# Side-chain variation in an antibody Fv against a Jeotgalicoccus CYTH domain protein

The target was a CYTH domain protein from Jeotgalicoccus, possibly one domain of a longer chain. Its site combined an acidic stretch of strand, a charged loop and several helical surfaces.

Target sequence: MFEKEIEFKNLLTENEYGKIQNDHFPRVKPMHLTNYYIDNDELQLIGNLLMLRIRVEDSRQLMTVKIPDEQHVVYEYSGVTDISLTEGVRIDEESIPENIREQLTKRGIPVNNLAIQGSLITERLEKPSHSGLLVLDKSSYLGTADYELEFEAPDVGTGKSEFAQILNKYGIVRREEIVKSARFYNLLKQQKGVN

Starting Fv: VH: EVQLVQSGAEVKKPGESLKISCKGSGYLLFNISIGWVRQMPGKGLEWMGIINIGNSKARYSPSFQGQVTISADKSITTAYLQWSSLKASDTAMYYCARTGTGSFSWTLMLWGQGTLVTVSS VL: DIVMTQTPLSSPVTLGQPASISCRSSQSVENKNGNTSLSWLQQRPGQPPRLLIYEEFWRASGVPDRFSGSGAGTDFTLKISRVEAEDVGVYYCMQSRHFPYTFGGGTKVEIK

Computed backbone of the complex, before any changes:
Amino acid sequence: MFEKEIEFKNLLTENEYGKIQNDHFPRVKPMHLTNYYIDNDELQLIGNLLMLRIRVEDSRQLMTVKIPDEQHVVYEYSGVTDISLTEGVRIDEESIPENIREQLTKRGIPVNNLAIQGSLITERLEKPSHSGLLVLDKSSYLGTADYELEFEAPDVGTGKSEFAQILNKYGIVRREEIVKSARFYNLLKQQKGVN
Amino acid sequence: EVQLVQSGAEVKKPGESLKISCKGSGYLLFNISIGWVRQMPGKGLEWMGIINIGNSKARYSPSFQGQVTISADKSITTAYLQWSSLKASDTAMYYCARTGTGSFSWTLMLWGQGTLVTVSS
Amino acid sequence: DIVMTQTPLSSPVTLGQPASISCRSSQSVENKNGNTSLSWLQQRPGQPPRLLIYEEFWRASGVPDRFSGSGAGTDFTLKISRVEAEDVGVYYCMQSRHFPYTFGGGTKVEIK
Repeated sequence: MFEKEIEFKNLLTENEYGKIQNDHFPRVKPMHLTNYYIDNDELQLIGNLLMLRIRVEDSRQLMTVKIPDEQHVVYEYSGVTDISLTEGVRIDEESIPENIREQLTKRGIPVNNLAIQGSLITERLEKPSHSGLLVLDKSSYLGTADYELEFEAPDVGTGKSEFAQILNKYGIVRREEIVKSARFYNLLKQQKGVN
Repeated sequence: EVQLVQSGAEVKKPGESLKISCKGSGYLLFNISIGWVRQMPGKGLEWMGIINIGNSKARYSPSFQGQVTISADKSITTAYLQWSSLKASDTAMYYCARTGTGSFSWTLMLWGQGTLVTVSS
Repeated sequence: DIVMTQTPLSSPVTLGQPASISCRSSQSVENKNGNTSLSWLQQRPGQPPRLLIYEEFWRASGVPDRFSGSGAGTDFTLKISRVEAEDVGVYYCMQSRHFPYTFGGGTKVEIK
């Protein structure tokens, strides 16, 4: 229920996505992941650099909070839940796994005003590479889609070297990482016409 | 495309108050911080402080602690730099700059155009 | 506070020739996982600063490949393989590992 994750991410154009898919993922069956983002109406979790979500896999709900550490390193706390996934439904604070609730509480984040804010669907291709996990995502949310390359690495030095090699192979510019939850919440805010 | 747009140039007298702004546009509204940098005429860059837009927590360089106030309005993705009582020595160019998100949170990815503040009797 | 020391203070360069700018930090700017929070900025005359290099290595978007960054520990270098007229300006290194963030004193690049 606790993981340290070291990852490098880069947004892709549709053309870049297609090239990588054809070269690295021929005949790989995509996973379909539905992510339900949780925050309060003031967005205090993402405002404190936290991501809270429920991911549904094989009818099992896994709640995860991601807590950034230093560059490229994220700590994850996870627990199985059985919660209503209806948008706007308040999350009962007793249904939040204790390890996650501890992380929120010690950061002064209220746990009594959390609700499902919406969902993001990801088609994920992944395979082992030389020393890590290569991940190719197409994400759909709020009427748009985007494409992303990820590399999960055993350490930051290996990750930096291998990610640079992959990007150079396809002539892909290193782009600023914008995490999926930030892309989701930015668009959600625009569509609701925040005052 | 994300941009930072700063408020226009200011001409002030010593003792006057001033609040200048730095507004982000585009869809990068969360998990970023906006820093303020002073450049005195003919001089290098000086770090003043930084504010996290999402939680409004500000931190100041020791040289500027108590000299200015950094604030934010996350509803419009705007950071502010404020003096309660300007001095002639505050005459400078003031830049804002934003961090990225995630792994880019330690990098000033984008810089504003600058706001010239002139303080003279 | 971490002191960032740049050399040279001024680098007059013949058009088309290389330039090399050094930056030394008073202590490590490397995080516990080995990544370095060291940036290079360019300020052309009359313009705001612009990011050139981040994490000592990565070129920012739109930066030509004649710019490269390298370093380890406390010693960092910005190289321009072939100086062009538009490269005139002041170059700053910056650390963002430890608060307060600090800049080098700047290196003025100009054409002889």

Binder residues carry the prefix H: (heavy) or L: (light), and target residues have none. Numbering is sequential along each chain. All structures and binding effects described here were predicted by computation, not measured. Each design was made from, and compared with, the best so far, termed the working design.

## 1. H:Thr107→Ser

H:Thr107, in CDR-H3, only grazed Gln71. Serine was predicted to be tolerated but was not retained. It lay marginally against Glu176 and Glu177, and nearby contacts were both gained and lost, suggesting that the threonine methyl mattered little.

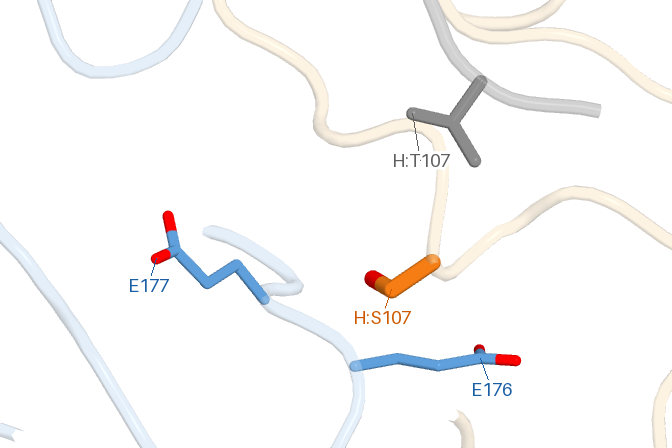
H:Thr107→Ser beside Glu176 and Glu177, with the old side chain gray, the new one orange and target residues blue. The close-ups each come from a single predicted structure, whose polar contacts are dashed; only those that persist from model to model count as bonds in the text.

## 2. H:Gly26→Leu/H:Phe30→His/H:Phe104→Tyr/L:Phe57→Tyr

H:Gly26 skimmed Gln190, H:Phe30 rested on Leu43 and Ile46, H:Phe104 lay along Arg174 to Glu177, and L:Phe57 covered Lys160 and Ala164. The design ranked far lower. No reliable binding pose emerged; polar histidine may have suited the aliphatic patch poorly, but its effect was not isolated.

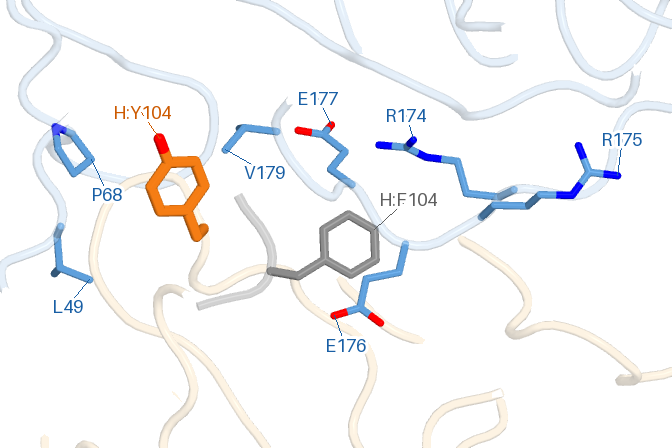
H:Phe104→Tyr with Leu49, Pro68 and Arg174 to Glu177.

## 3. L:Lys32→Arg/L:Asn33→Tyr

In CDR-L1, L:Lys32 formed a salt bridge with Asp69 and a backbone hydrogen bond to Glu70, while L:Asn33 touched Val73 and Val156. The pair scored above the start and became the working design. Arginine bridged both Asp69 and Glu70. Tyrosine kept the valine contacts, reached Lys4 and Glu70, and hydrogen-bonded to Asp69 and Tyr75. The broad guanidinium, the long hydroxyl-bearing ring, or both probably complemented this acidic strand better.

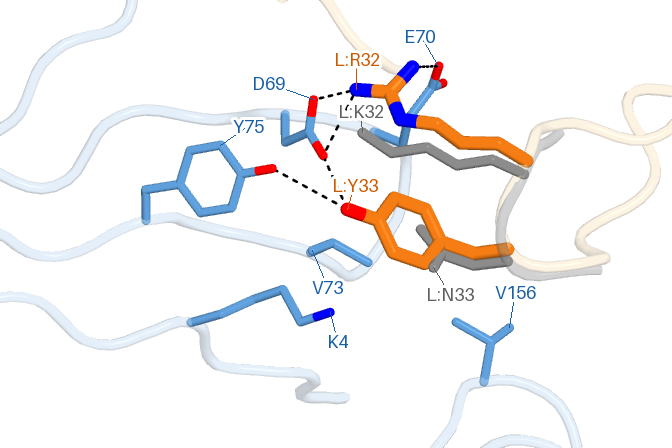
L:Lys32→Arg/L:Asn33→Tyr among Lys4, Asp69, Glu70, Val73 and Tyr75.

## 4. H:Ser105→Arg

H:Ser105 made only glancing contact with Gln71. Arginine ranked about level and was not kept. It reached Leu49 and Pro68 and bonded to the Asp69 backbone, gains perhaps offset by the cost of ordering a flexible, charged side chain.

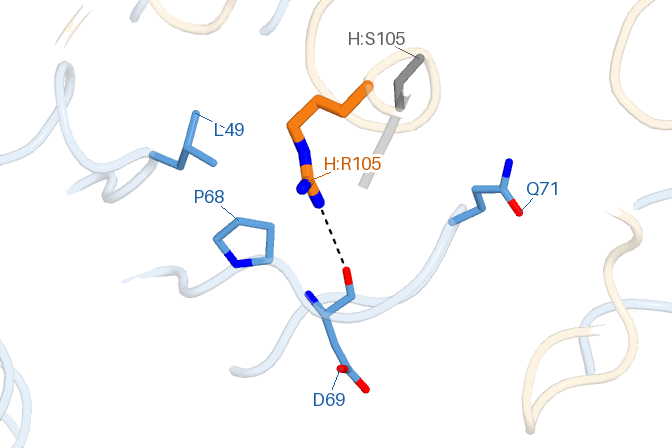
H:Ser105→Arg with Leu49, Pro68, Asp69 and Gln71.

## 5. H:Arg98→Tyr/H:Ser103→Leu/L:Tyr33→Lys/L:Ser61→Trp

H:Arg98 paired with Glu176, H:Ser103 touched Leu49, L:Tyr33 bonded to Asp69 and Tyr75, and L:Ser61 brushed Arg174. This combination scored far below the working design and could not be placed with confidence. Removing the salt bridge and the tyrosine's network plausibly contributed.

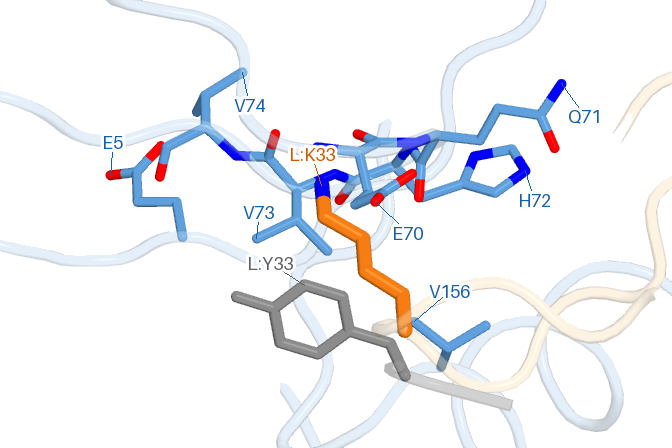
L:Tyr33→Lys, overlaid on the earlier pose, near Glu70, Val73 and Val156.

## 6. L:Thr36→Ile

L:Thr36, in CDR-L1, had no persistent contact with the target. Isoleucine ranked higher and was carried forward. It too made no steady contact, but L:Glu56 gained a salt bridge with Lys160 while L:Tyr33 left Val156. The benefit was presumably indirect, perhaps through altered loop packing.

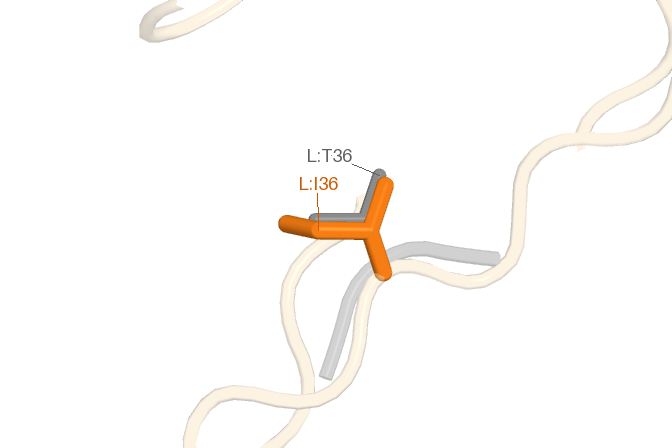
L:Thr36→Ile, with no target residue near enough to draw.

## 7. H:Tyr27→Leu/H:Thr99→Arg/H:Ser105→Trp/L:Arg32→Lys

H:Tyr27 lay against Asn186, H:Thr99 and H:Ser105 grazed Glu176 and Gln71 respectively, and L:Arg32 bridged Asp69 and Glu70. The set was predicted to be severely damaging. Tryptophan reached Leu49 and Pro68, but leucine scarcely met Asn186, H:Arg99 found no steady partner, and lysine bridged only Asp69. Since H:Leu29 and H:Asn31 also lost contacts, disturbed CDR-H1 packing was one possible cause.

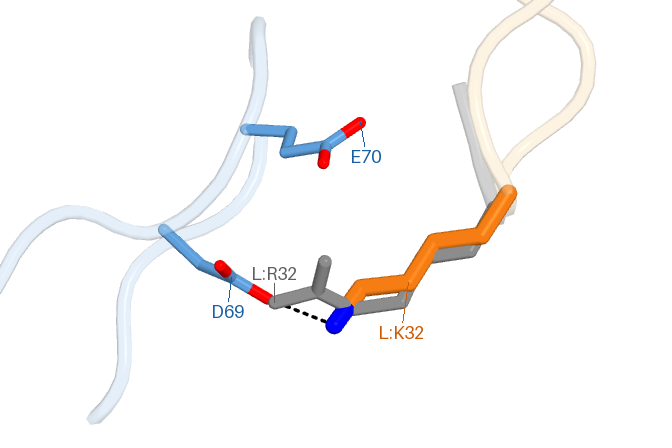
L:Arg32→Lys beside Asp69 and Glu70.

## 8. L:Arg32→Lys/L:Ser37→Tyr

L:Arg32 engaged Asp69 and Glu70, whereas L:Ser37 had no stable target contact. The design ranked lower. Tyrosine hydrogen-bonded to Glu70 and the Gln71 backbone, but lysine hardly reached Asp69, and L:Arg97 lost its salt bridge with Glu70. The new hydrogen bonds apparently did not repay the lost charge pairing.

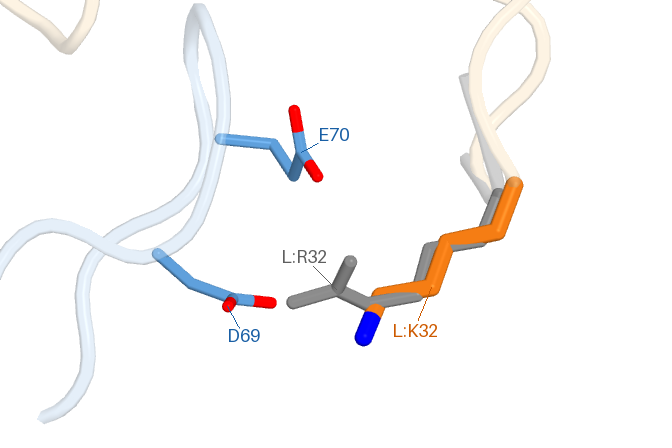
L:Arg32→Lys shown with Asp69 and Glu70.

## 9. H:Asn52→Gln/H:Asn55→His/H:Phe104→Ile/L:Trp58→Met

H:Asn52 bonded to the Gly47 backbone and H:Asn55 to Asn48, H:Phe104 now rested on Pro68, and L:Trp58 lay among Phe8, Lys160, Phe163, Ala164 and Arg174. The result scored far below the working design, without a dependable pose. Methionine may have failed to cover the indole's broad, partly hydrophobic site, although the other changes could also have been responsible.

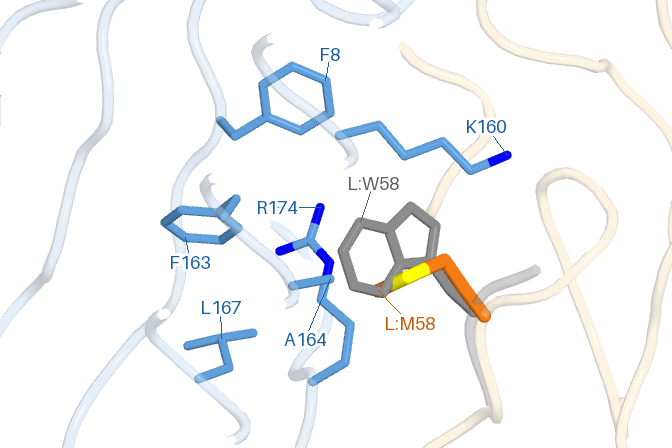
L:Trp58→Met, overlaid on the earlier pose, among Phe8, Lys160, Phe163, Ala164 and Arg174.

## 10. H:Phe30→Thr/H:Gly54→Ala/H:Ser105→Thr/L:Arg97→Lys

H:Phe30 contacted Leu43 and Lys189, H:Gly54 and H:Ser105 skimmed Gly47 and Gln71 respectively, and L:Arg97 paired with Glu70. The design ranked far lower, and its placement was uncertain. Loss of the phenyl ring was a reasonable suspect, since threonine offers much less nonpolar surface, but it was not tested alone.

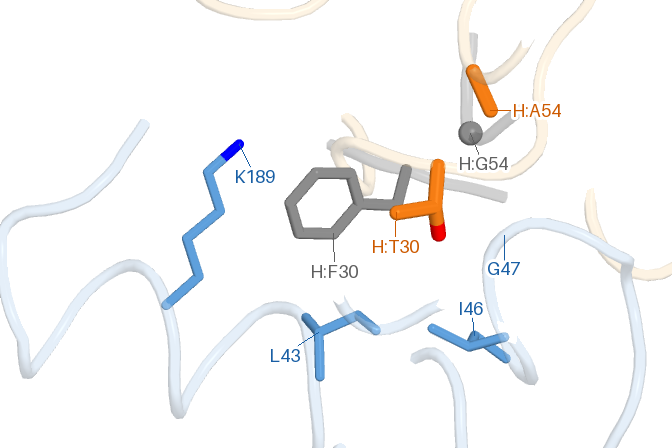
H:Phe30→Thr/H:Gly54→Ala with Leu43, Ile46, Gly47 and Lys189.

## 11. H:Gly54→Phe/H:Lys57→Asp/H:Phe104→His/H:Met109→Ile

H:Gly54 bordered Gly47, H:Lys57 lacked a steady target partner, H:Phe104 touched Pro68, and H:Met109 touched Glu176. Together the changes were predicted to be damaging. Phenylalanine covered Gly47, histidine moved to Glu176 and Glu177, isoleucine kept Glu176, and aspartate remained unengaged. Contacts lost at Glu42, Ile46 and Asn48, or added negative charge against an acidic target, may have outweighed the gains.

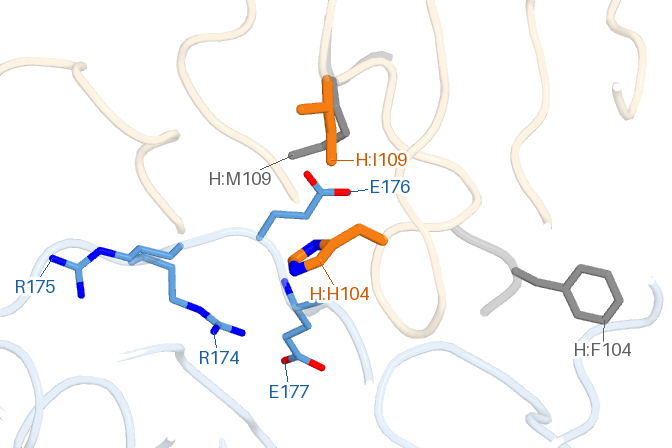
H:Phe104→His/H:Met109→Ile beside Arg174 to Glu177.

## 12. H:Thr101→Val/H:Met109→Arg/L:Glu56→Tyr/L:Arg97→Asn

H:Thr101 hydrogen-bonded to Glu176 and Glu177, H:Met109 lay on Glu176, and L:Glu56 and L:Arg97 paired with Lys160 and Glu70 respectively. The design scored about the same and was not adopted. Valine met Ile178, and arginine stayed against Glu176. Those light-chain salt bridges disappeared, but L:Glu55 and L:Asn35 formed new bonds to Lys160, possibly compensating.

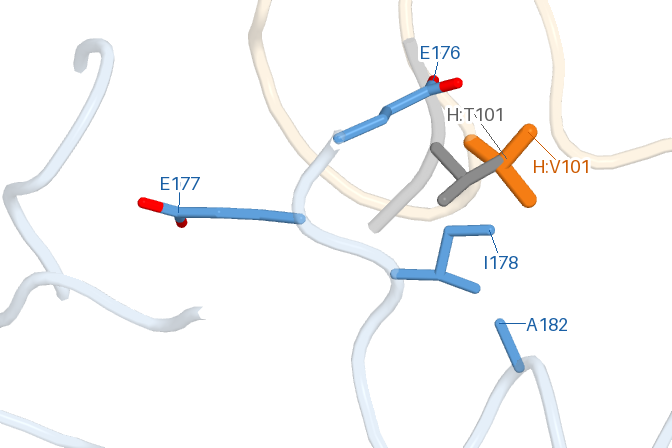
H:Thr101→Val with Glu176, Glu177, Ile178 and Ala182.

## 13. H:Gly100→Arg

H:Gly100, in CDR-H3, lay just within reach of Glu176. This single change was predicted to be severely damaging. Arginine bonded to Gln71 and paired with Glu177, but approached the like-charged Arg174, and L:Arg97 lost Glu70. Repulsion, crowding or lost backbone flexibility probably outweighed the new bonds.

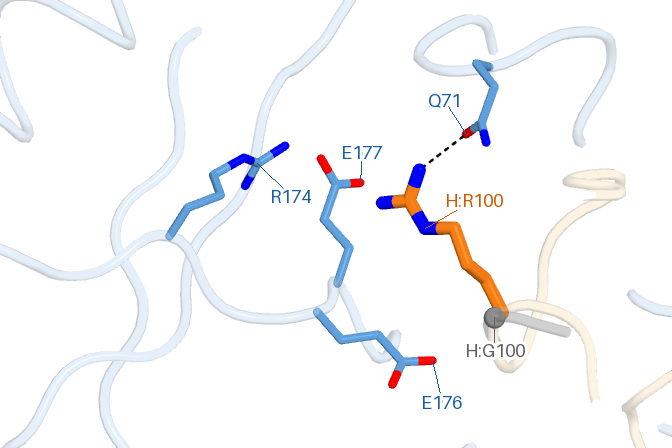
H:Gly100→Arg among Gln71, Arg174, Glu176 and Glu177.

## 14. L:Arg32→Lys

L:Arg32, the partner of Asp69 and Glu70, was next changed alone. Lysine ranked about level, and arginine stayed. Lysine retained the Asp69 salt bridge and lay against Glu70, so either cation seemed sufficient. This pointed to L:Tyr33 as the main contributor in design 3, and suggested that lysine alone did not explain designs 7 and 8.

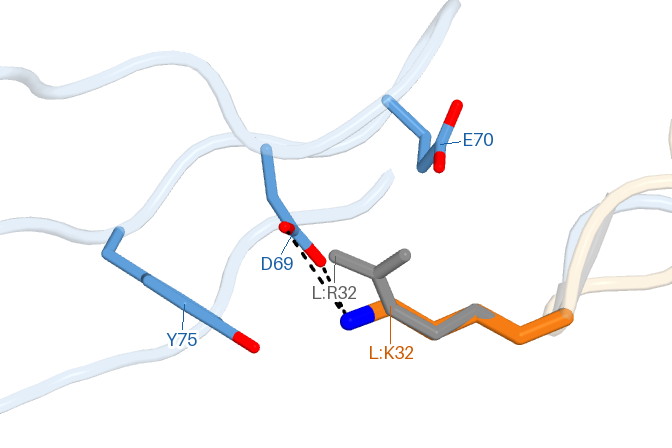
L:Arg32→Lys with Asp69, Glu70 and Tyr75.

## 15. H:Gly54→Phe/H:Trp106→Arg/L:Ser37→Tyr/L:Phe57→Ile

H:Gly54 grazed Gly47, H:Trp106 and L:Ser37 had no steady target contact in the working design, and L:Phe57 covered Lys160 and Ala164. The combination was predicted to be advantageous and became the working design. Phenylalanine lay on Gln44 and Gly47, and isoleucine kept Lys160. Arginine formed a salt bridge with Glu70, tyrosine hydrogen-bonded to it, and both bonded to Gln71. H:Phe54 and L:Tyr37 had each appeared in lower-ranking designs, so context evidently mattered. The added cation at Glu70 offered a plausible explanation, but was not isolated.

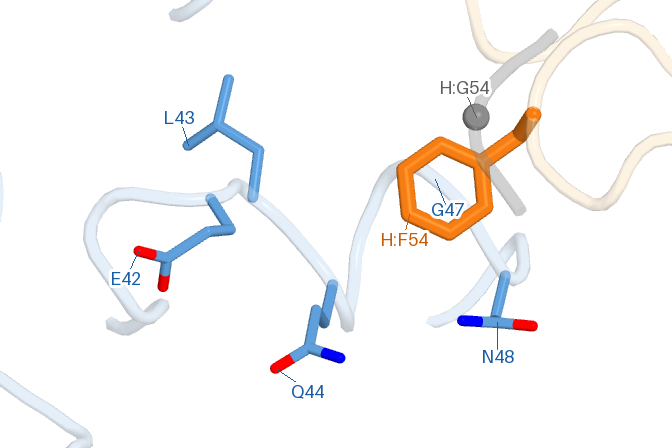
H:Gly54→Phe near Glu42, Gln44, Gly47 and Asn48.

## 16. H:Phe30→Leu/H:Ser103→Leu/H:Met109→Asp/L:Ile36→Val

H:Phe30 contacted Leu43, Ile46 and Lys189, H:Ser103 touched Pro68, H:Met109 lay on Glu176, and L:Ile36 brushed Lys160. The design ranked far lower. H:Leu103 and L:Val36 kept their predecessors' contacts, while H:Leu30 held Ile46 but shifted toward Ala182 and Tyr185. Aspartate placed negative charge beside Glu176, which lost its salt bridge with H:Arg98. Repulsion and the missing ring were both likely contributors.

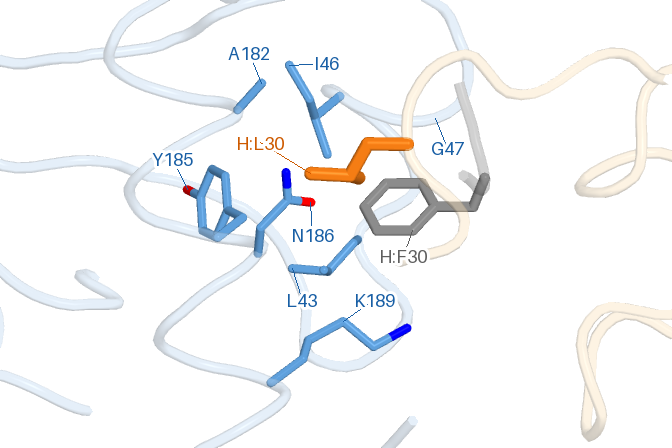
H:Phe30→Leu among Leu43, Ile46, Ala182, Tyr185 and Lys189.

## The preferred interface

Design 15 was the best overall and ranked far higher than the start, with a confidently predicted interface. It carried H:Gly54→Phe/H:Trp106→Arg/L:Lys32→Arg/L:Asn33→Tyr/L:Thr36→Ile/L:Ser37→Tyr/L:Phe57→Ile.

Final Fv: VH: EVQLVQSGAEVKKPGESLKISCKGSGYLLFNISIGWVRQMPGKGLEWMGIINIFNSKARYSPSFQGQVTISADKSITTAYLQWSSLKASDTAMYYCARTGTGSFSRTLMLWGQGTLVTVSS VL: DIVMTQTPLSSPVTLGQPASISCRSSQSVENRYGNIYLSWLQQRPGQPPRLLIYEEIWRASGVPDRFSGSGAGTDFTLKISRVEAEDVGVYYCMQSRHFPYTFGGGTKVEIK

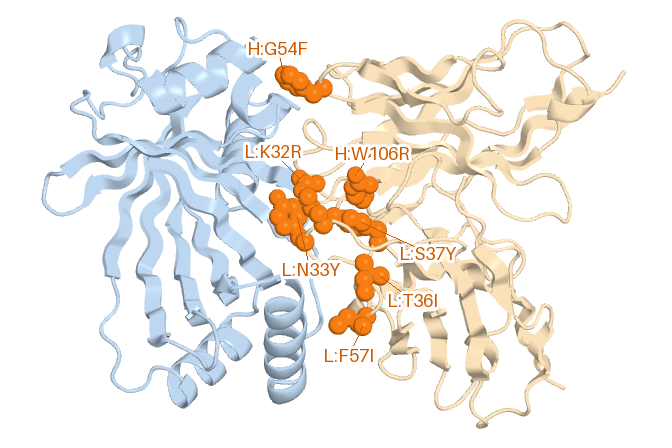
The final complex, with the target pale blue, the binder pale orange and side chains differing from the start as orange spheres.

Along the strand region from Asp69 to Tyr75, the predictions favored cations and hydrogen-bonding rings: arginine or lysine at L:32, tyrosine at L:33 and, as part of a combination, H:Arg106 with L:Tyr37. Isoleucine was preferred to threonine at L:36 despite little direct contact.

On the helices they favored large nonpolar side chains, with H:Phe30 against Leu43 and Ile46, H:Phe54 over Gly47, and L:Trp58 beside Phe163 and Ala164, although this evidence came only from grouped changes. Lys160 was paired with a glutamate, at either L:56 or L:55. At the charged loop, the preferred designs kept H:Arg98 against Glu176 and glycine at H:100.

The predictions argued against arginine at H:100 and, less directly, against an acid at H:109 or removal of H:Phe30 or L:Trp58. Extra contacts alone did not raise a design's rank, particularly when they brought like charges together or displaced existing interactions.